The target was an HNH endonuclease signature motif containing protein from Clostridium, possibly a single domain of it.

Target sequence: MEKIIDLEKEIMLGDELFKILEMVGDCKKLINKEGLIITVFDNPNLESNFSYGSKNSKTGYYTTIVNGKTQYVHRLVWELFNGAIPEGFEINHIDGNKSNNKLFNLELMTRKENLNEPIRCRRLSKAKKKRCYIIIDGVRIEKFSKEALINYMKKFYGISIVGFFQYGISKKYQDRITEFGYVQ

Starting nanobody, numbered sequentially along the chain: DVQLVESGGGSVQAGGSLRLSCAASGKIFSNDPVGWFRQAPGKEREGVAAGFLGLGIAYYADSVKGRFTVSLDNAENTVYLQMNSLKPEDTALYYCAAKRNSNRVSLSPDGYDYWGQGTQVTVSS

The predicted pose of the binder on its target:
């Protein structure tokens, strides 16, 4: 990965800083911290064009070709501005939107953390309208699925809320749990 | 559907400065190519500065790099060209140009669909 990223080669286009992804002849392929990819030429009469990458229909991630190989835009943005991604880690989108490859929306995460939180929640929440929440001790907790909220409440509060979905907030917890429901 | 009106031209001594303005009748989107072109007598129209100005991206002809700065005021829907350290060879009719709905930009006039009437800049030695 570091071989295709030349951290010493940068270019300013107006006020915007770009990192060089590759150079072939008089053509340079560039990317900035927003995930904007632009091709420039030494001859300014040749058209420069931009994109945010191509969406991979299977994974939903955005990609671009660098040195003949498909690369993930979110990984390129991270590596160019933060350095190499350590073995066993991956880059997560903080807002969950795979098209938003802005640097500030990216975070380093272990594969185990990803599997336990976002991927597991996604598998458990097949109906996107089934997000749910609870307010306990004045704190709002919202999860992507019924099962995610149940597991969270059991793990961190020792409270089983399975019955709440059928019977509402049990009398035992009404002094601590003030609200419970699905997110509209 | 965009109308462009240039202003700010005039006469100046070599080494002086001028600021050209280009008022646009329609909204210039962040990814619309916009730029400044010039044509001296007996010469072809040439690109001076252009870019995706709403994204902060700009390109300059080698002859003006470091002396000219192009910018966009989104609130006023106006494109500016700040020209410093002017030389007699900068004497020309200066045009503002734009292209809508394009992710492509260059300093070639061929790529632009909307043009202003031009404003004259004359630099005396």

Every structure and every effect on binding described here was predicted by computation, not measured.

The first candidate, F29S/Y112F, was about as likely to bind as the starting nanobody, by the model. Neither position, in CDR1 and CDR3 respectively, held a lasting contact with the target before or after mutation. Elsewhere, binder L55 gained contact with target L36, while binder N31 left target F50. The starting sequence remained the working design.

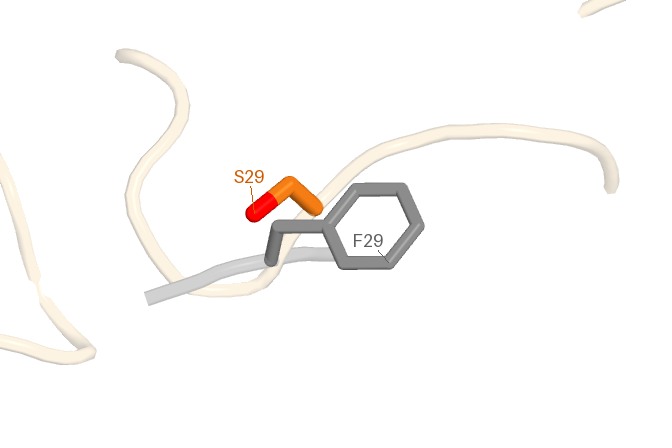
F29S, with the old side chain gray and the new one orange; target residues, blue in these close-ups, are too distant to appear here. Only one of the repeated predictions is pictured each time, with dashes for its possible hydrogen bonds; the text counts only contacts that most of the models share.

I57T/L107V gave a far poorer predicted binder, which could not be placed reliably on the target. In CDR2, I57 had rested against the hydrophobic target residues L13, F18 and L36. In CDR3, L107 had lain against target P44 and shared a backbone hydrogen bond with it. Both replacements reduced nonpolar surface, a plausible cost, though their effects could not be separated.

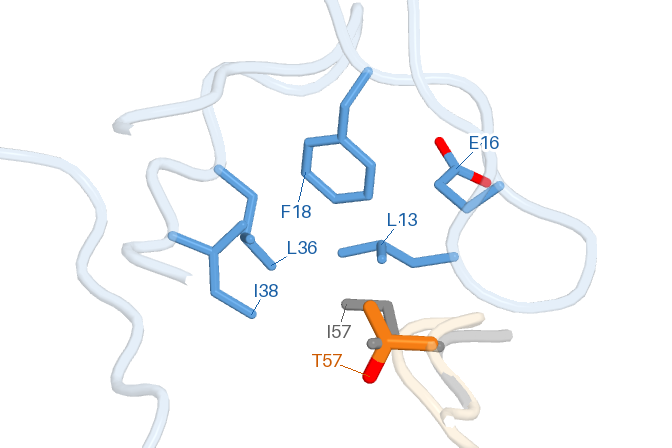
I57T, laid onto the earlier pose, with target L13, E16, F18, L36 and I38.

With I57F/N101G, the nanobody was far more likely to bind, by the model. The pose shifted, and F57 met target I38, V40 and S48 in place of the isoleucine's partners. Binder F52 gained target S48 and N49, and binder L55 gained L36. In exchange, the backbone hydrogen bonds from binder G56 and A58 to target D15 and G14 disappeared, as did the contact of binder Y59 with L13.

The broad aromatic ring may have favored this new seating. Position 101 in CDR3 had no persistent contact as either residue, but glycine could have eased the loop's conformation, so neither mutation could take sole credit. The pair became part of the working design.

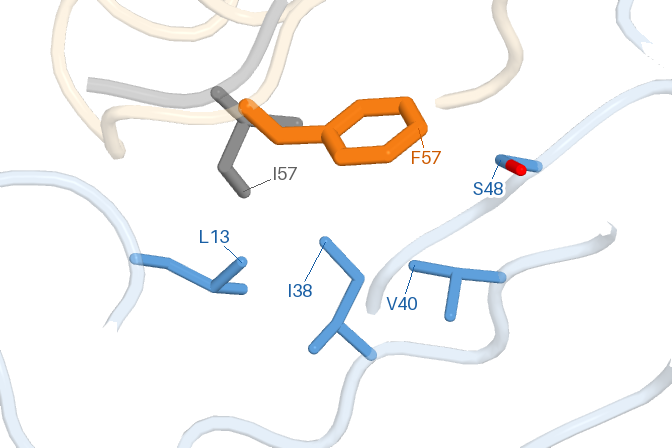
I57F, with the old binder laid onto the new pose, beside target L13, I38, V40 and S48.

Y59A made a poorer predicted binder and was dropped. In the working design, this CDR2 tyrosine hydrogen-bonded to the backbone of target F41, N43 and L46 and to S48, while lying against N43, P44 and S48. Alanine, with neither reach nor a polar tip, retained only P44. The pose moved, and binder F52 and F57 both lost target I38.

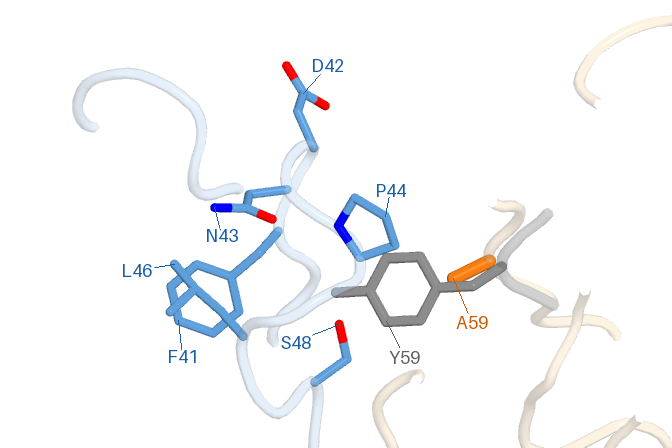
Y59A with target F41, D42, N43, P44, L46 and S48.

L55F also lowered the modelled likelihood of binding and was not kept. At this CDR2 position, phenylalanine touched target L36 and F50 just as leucine had. Binder Y59, however, lost its hold on target N43 and its hydrogen bond to S48. In this background the larger ring may have disturbed the neighboring fit without finding a new partner.

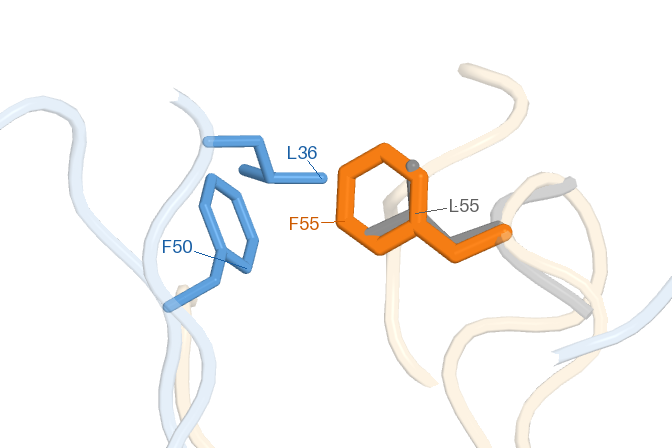
L55F with target L36 and F50.

Y59W yielded a far poorer predicted binder, with no dependable placement. Tryptophan preserved aromatic character but was bulkier and lacked the hydroxyl with which tyrosine had engaged the target loop around F41 to S48. The site seemed to need a particular shape and polar tip, beyond simply a ring.

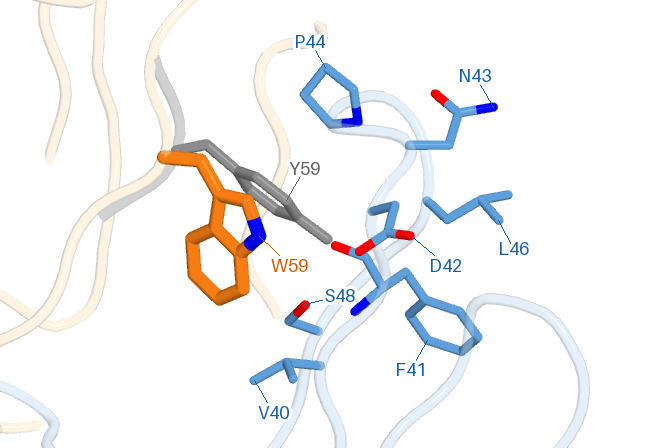
Y59W, laid onto the earlier pose, with target V40, F41, D42, N43, P44, L46 and S48.

The Y59Q candidate was less likely to bind, by the model. Glutamine kept hydrogen bonds to the target's F41 backbone and S48, along with contact with P44, but lost N43 and L46. Binder F52 also came away from target I38 and S48. A flexible amide apparently did only part of the job of a rigid, hydroxyl-bearing ring, and tyrosine stayed.

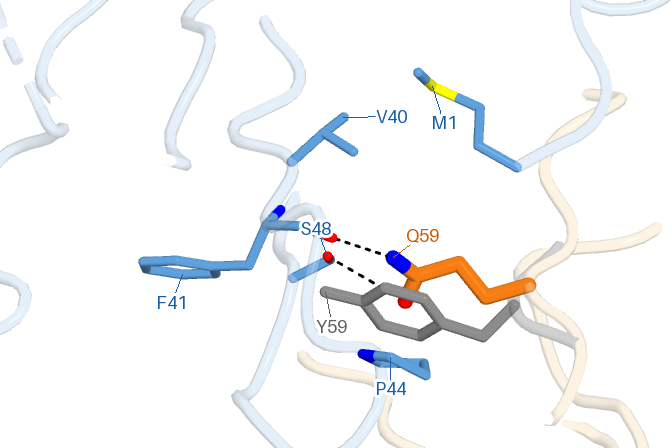
Y59Q, with the old binder laid onto the new pose, beside target M1, V40, F41, P44 and S48.

V105L produced a far poorer predicted binder whose position on the target was uncertain. The CDR3 valine had sat against target S48 and paired with it through a backbone hydrogen bond. Valine's compact, beta-branched side chain favors an extended backbone, and the longer leucine may have crowded or loosened that pairing.

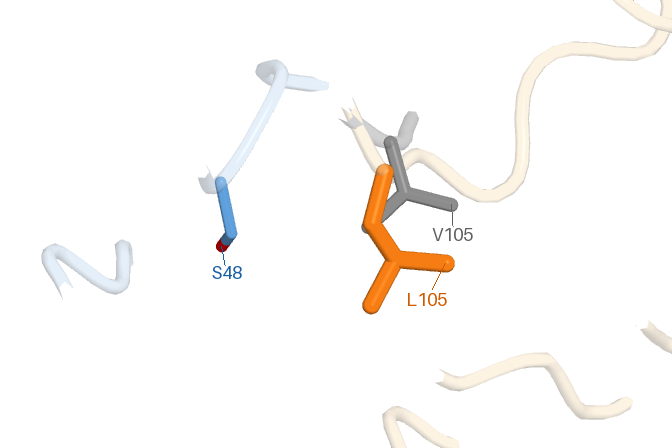
V105L with target S48.

S102G/L107V left the nanobody far less likely to bind, by the model, and without a trustworthy pose. Binder S102 in CDR3 had only grazed target F50, whereas L107 had both side-chain and backbone contact with P44. This was another large loss involving L107V, which cast suspicion on the shorter side chain, although added flexibility from glycine could also have contributed.

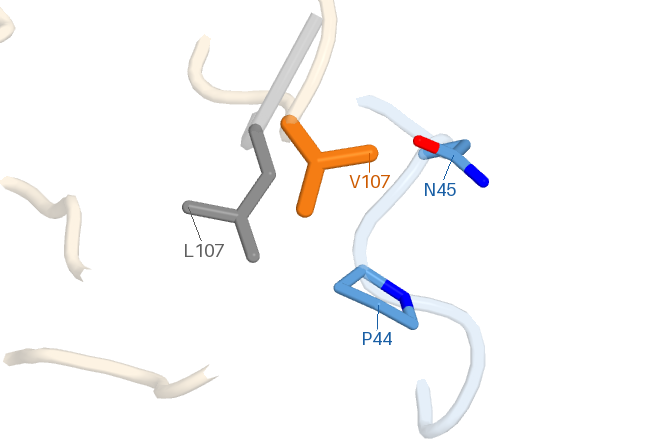
L107V, laid onto the earlier pose, with target P44 and N45.

R104Y/S106F was a far poorer predicted binder as well, and no convincing complex emerged. These CDR3 residues had faced a polar stretch of the target, R104 against E47 and N49, and S106 against N45 and E47. The mutations removed a positive charge near the glutamate and introduced bulky rings, either of which might have spoiled the fit.

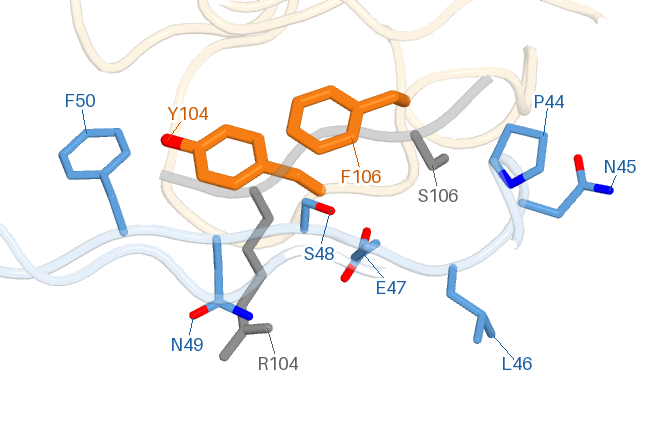
R104Y/S106F, laid onto the earlier pose, with target P44, N45, L46, E47, S48, N49 and F50.

S108R gave a better predicted binder and was carried into the working design. The CDR3 serine had only brushed target N45, while the longer arginine settled against it. A positive charge might also have suited the neighborhood of target E47, but R108 showed no salt bridge, so fuller contact with N45 was the more direct inference.

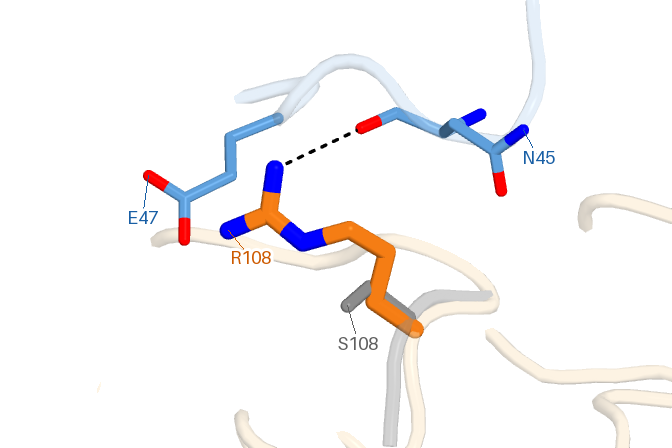
S108R with target N45 and E47.

With L55R, the modelled likelihood of binding fell steeply, and the binder had no well-defined placement. Leucine had lain against target L36 and F50. Arginine probably fared badly because these nonpolar side chains offered nothing to compensate for burying its charge.

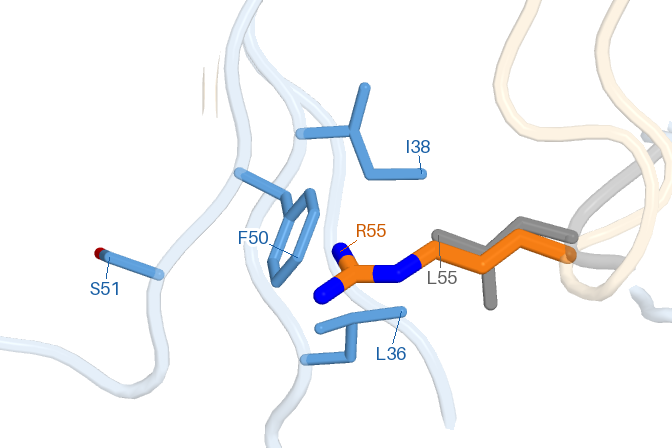
L55R, laid onto the earlier pose, with target L36, I38, F50 and S51.

K99S made a far poorer predicted binder, and the pose shifted. Neither lysine nor serine at this CDR3 position kept a regular contact with the target, so the contacts did not explain the loss. The lysine may have supported the loop's shape or contributed through its charge, and it was retained.

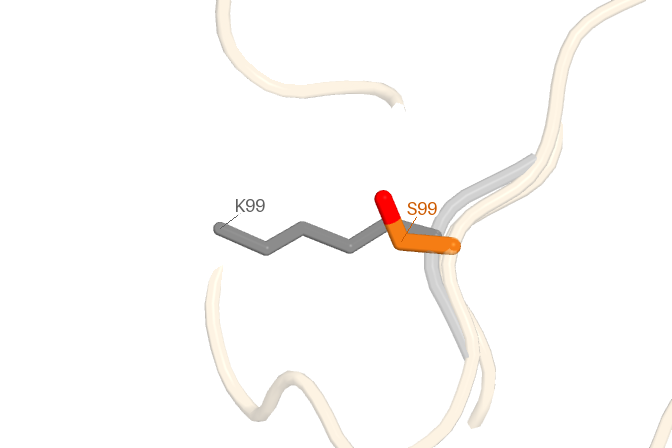
K99S, with the old binder laid onto the new pose and no target residue near enough to be drawn.

L55F, now in a working design containing R108, left the likelihood of binding about unchanged, by the model. Phenylalanine kept target L36 and F50 and also reached I38. The patch evidently could accommodate a ring, but in neither background did it bring a predicted advantage, so leucine remained.

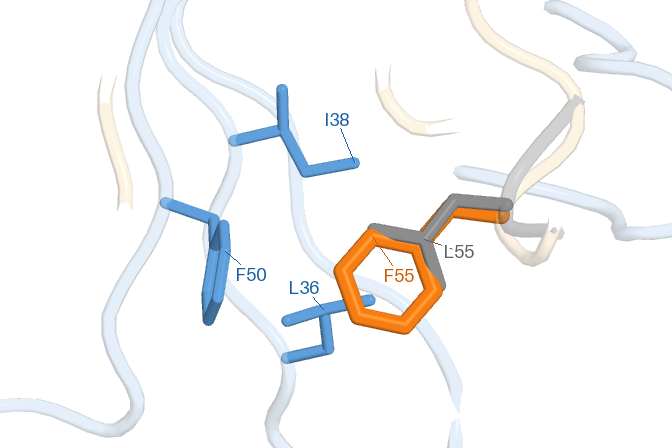
L55F with target L36, I38 and F50.

The F57N candidate was far less likely to bind, by the model. Phenylalanine had by this stage rested on target V40 and S48. With asparagine, the nanobody adopted a different pose, in which residue 57 touched target P86. This single mutation suggested that a large nonpolar side chain here helped hold the binder at its site.

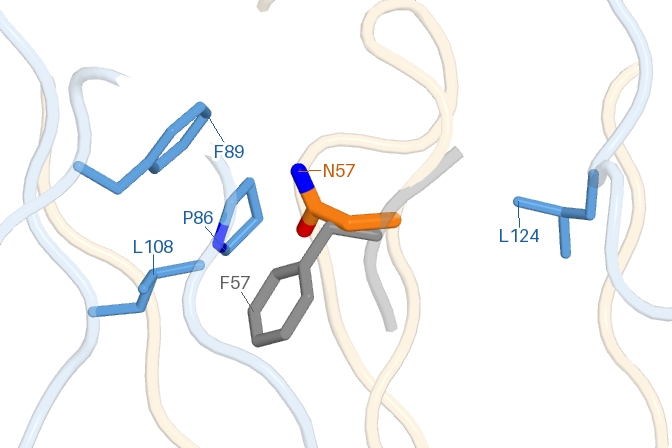
F57N, with the old binder laid onto the new pose, beside target P86, F89, L108 and L124.

F52L/L55I resulted in a far poorer predicted binder that could not be positioned with confidence. In CDR2, F52 had spanned target S48, N49 and F50, with L55 alongside on L36 and F50. Both replacements were hydrophobic, so shape was the likelier problem, whether from the missing flat ring, the altered branching or both.

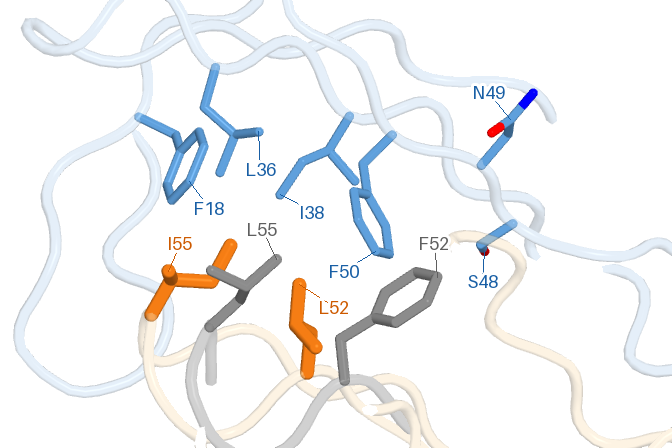
F52L/L55I with target F18, L36, I38, S48, N49 and F50.

S102K/L107T was far less likely to bind, by the model, and again gave no reliable pose. Lysine added length and charge where binder S102 had skimmed target F50, and threonine put a shorter, polar group where L107 had covered P44. Every candidate that replaced L107 lost heavily, but each also carried another mutation, leaving the leucine's importance probable rather than established.

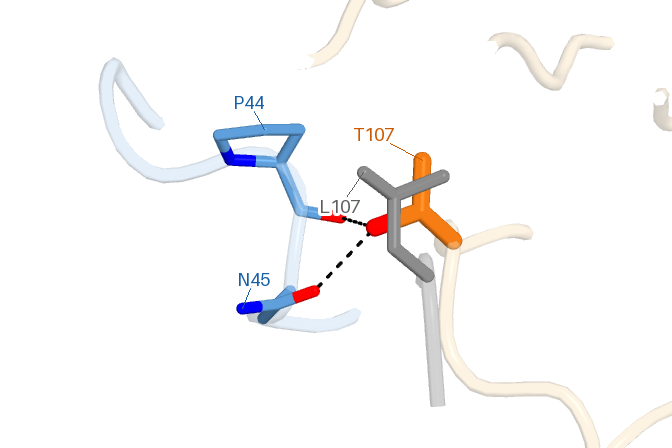
L107T with target P44 and N45.

The best design overall carried I57F/N101G/S108R. It was a far better predicted binder than the starting nanobody, and its interface was modelled with confidence.

Final sequence: DVQLVESGGGSVQAGGSLRLSCAASGKIFSNDPVGWFRQAPGKEREGVAAGFLGLGFAYYADSVKGRFTVSLDNAENTVYLQMNSLKPEDTALYYCAAKRGSNRVSLRPDGYDYWGQGTQVTVSS

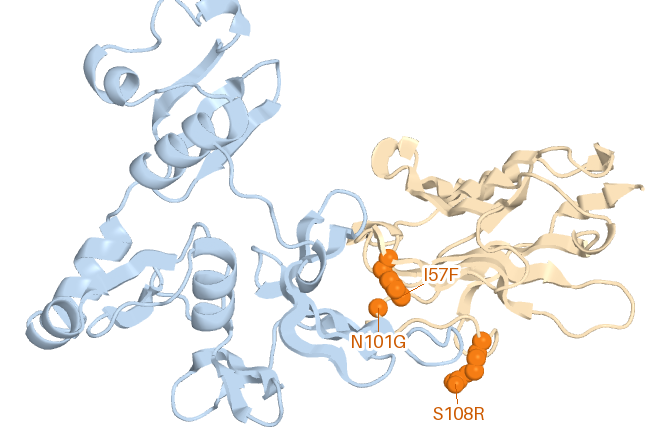
The final complex, with the target pale blue, the binder pale orange and the side chains that differ from the start as orange spheres.

Taken together, the predictions favored nonpolar CDR2 side chains against the target's strand residues: F52 over S48 to F50, L55 on L36 and F50, and F57 on V40 and S48. Binder N31 added contact with target F50. Position 59 called for tyrosine, whose ring lay against the target loop while it hydrogen-bonded to S48 and the backbone of F41, N43 and L46.

In CDR3, they favored backbone pairing of binder N103, V105 and L107 with target F50, S48 and P44, with compact valine at 105 and probably leucine at 107. The polar residues between and beside them suited the target's polar loop: R104 formed a salt bridge with E47 in the final design, S106 met N45 and E47, and R108 lay against N45. K99 was worth preserving despite its lack of direct contact, and G101 accompanied the largest gain without being tested alone.

The changes to avoid, by the model, were a charge at 55, a small polar residue at 57, a substitute for tyrosine at 59, a longer side chain at 105, and paired aromatics at 104 and 106. Even conservative hydrophobic swaps could be costly, which suggested that this surface demanded the proper shape as well as the proper chemistry.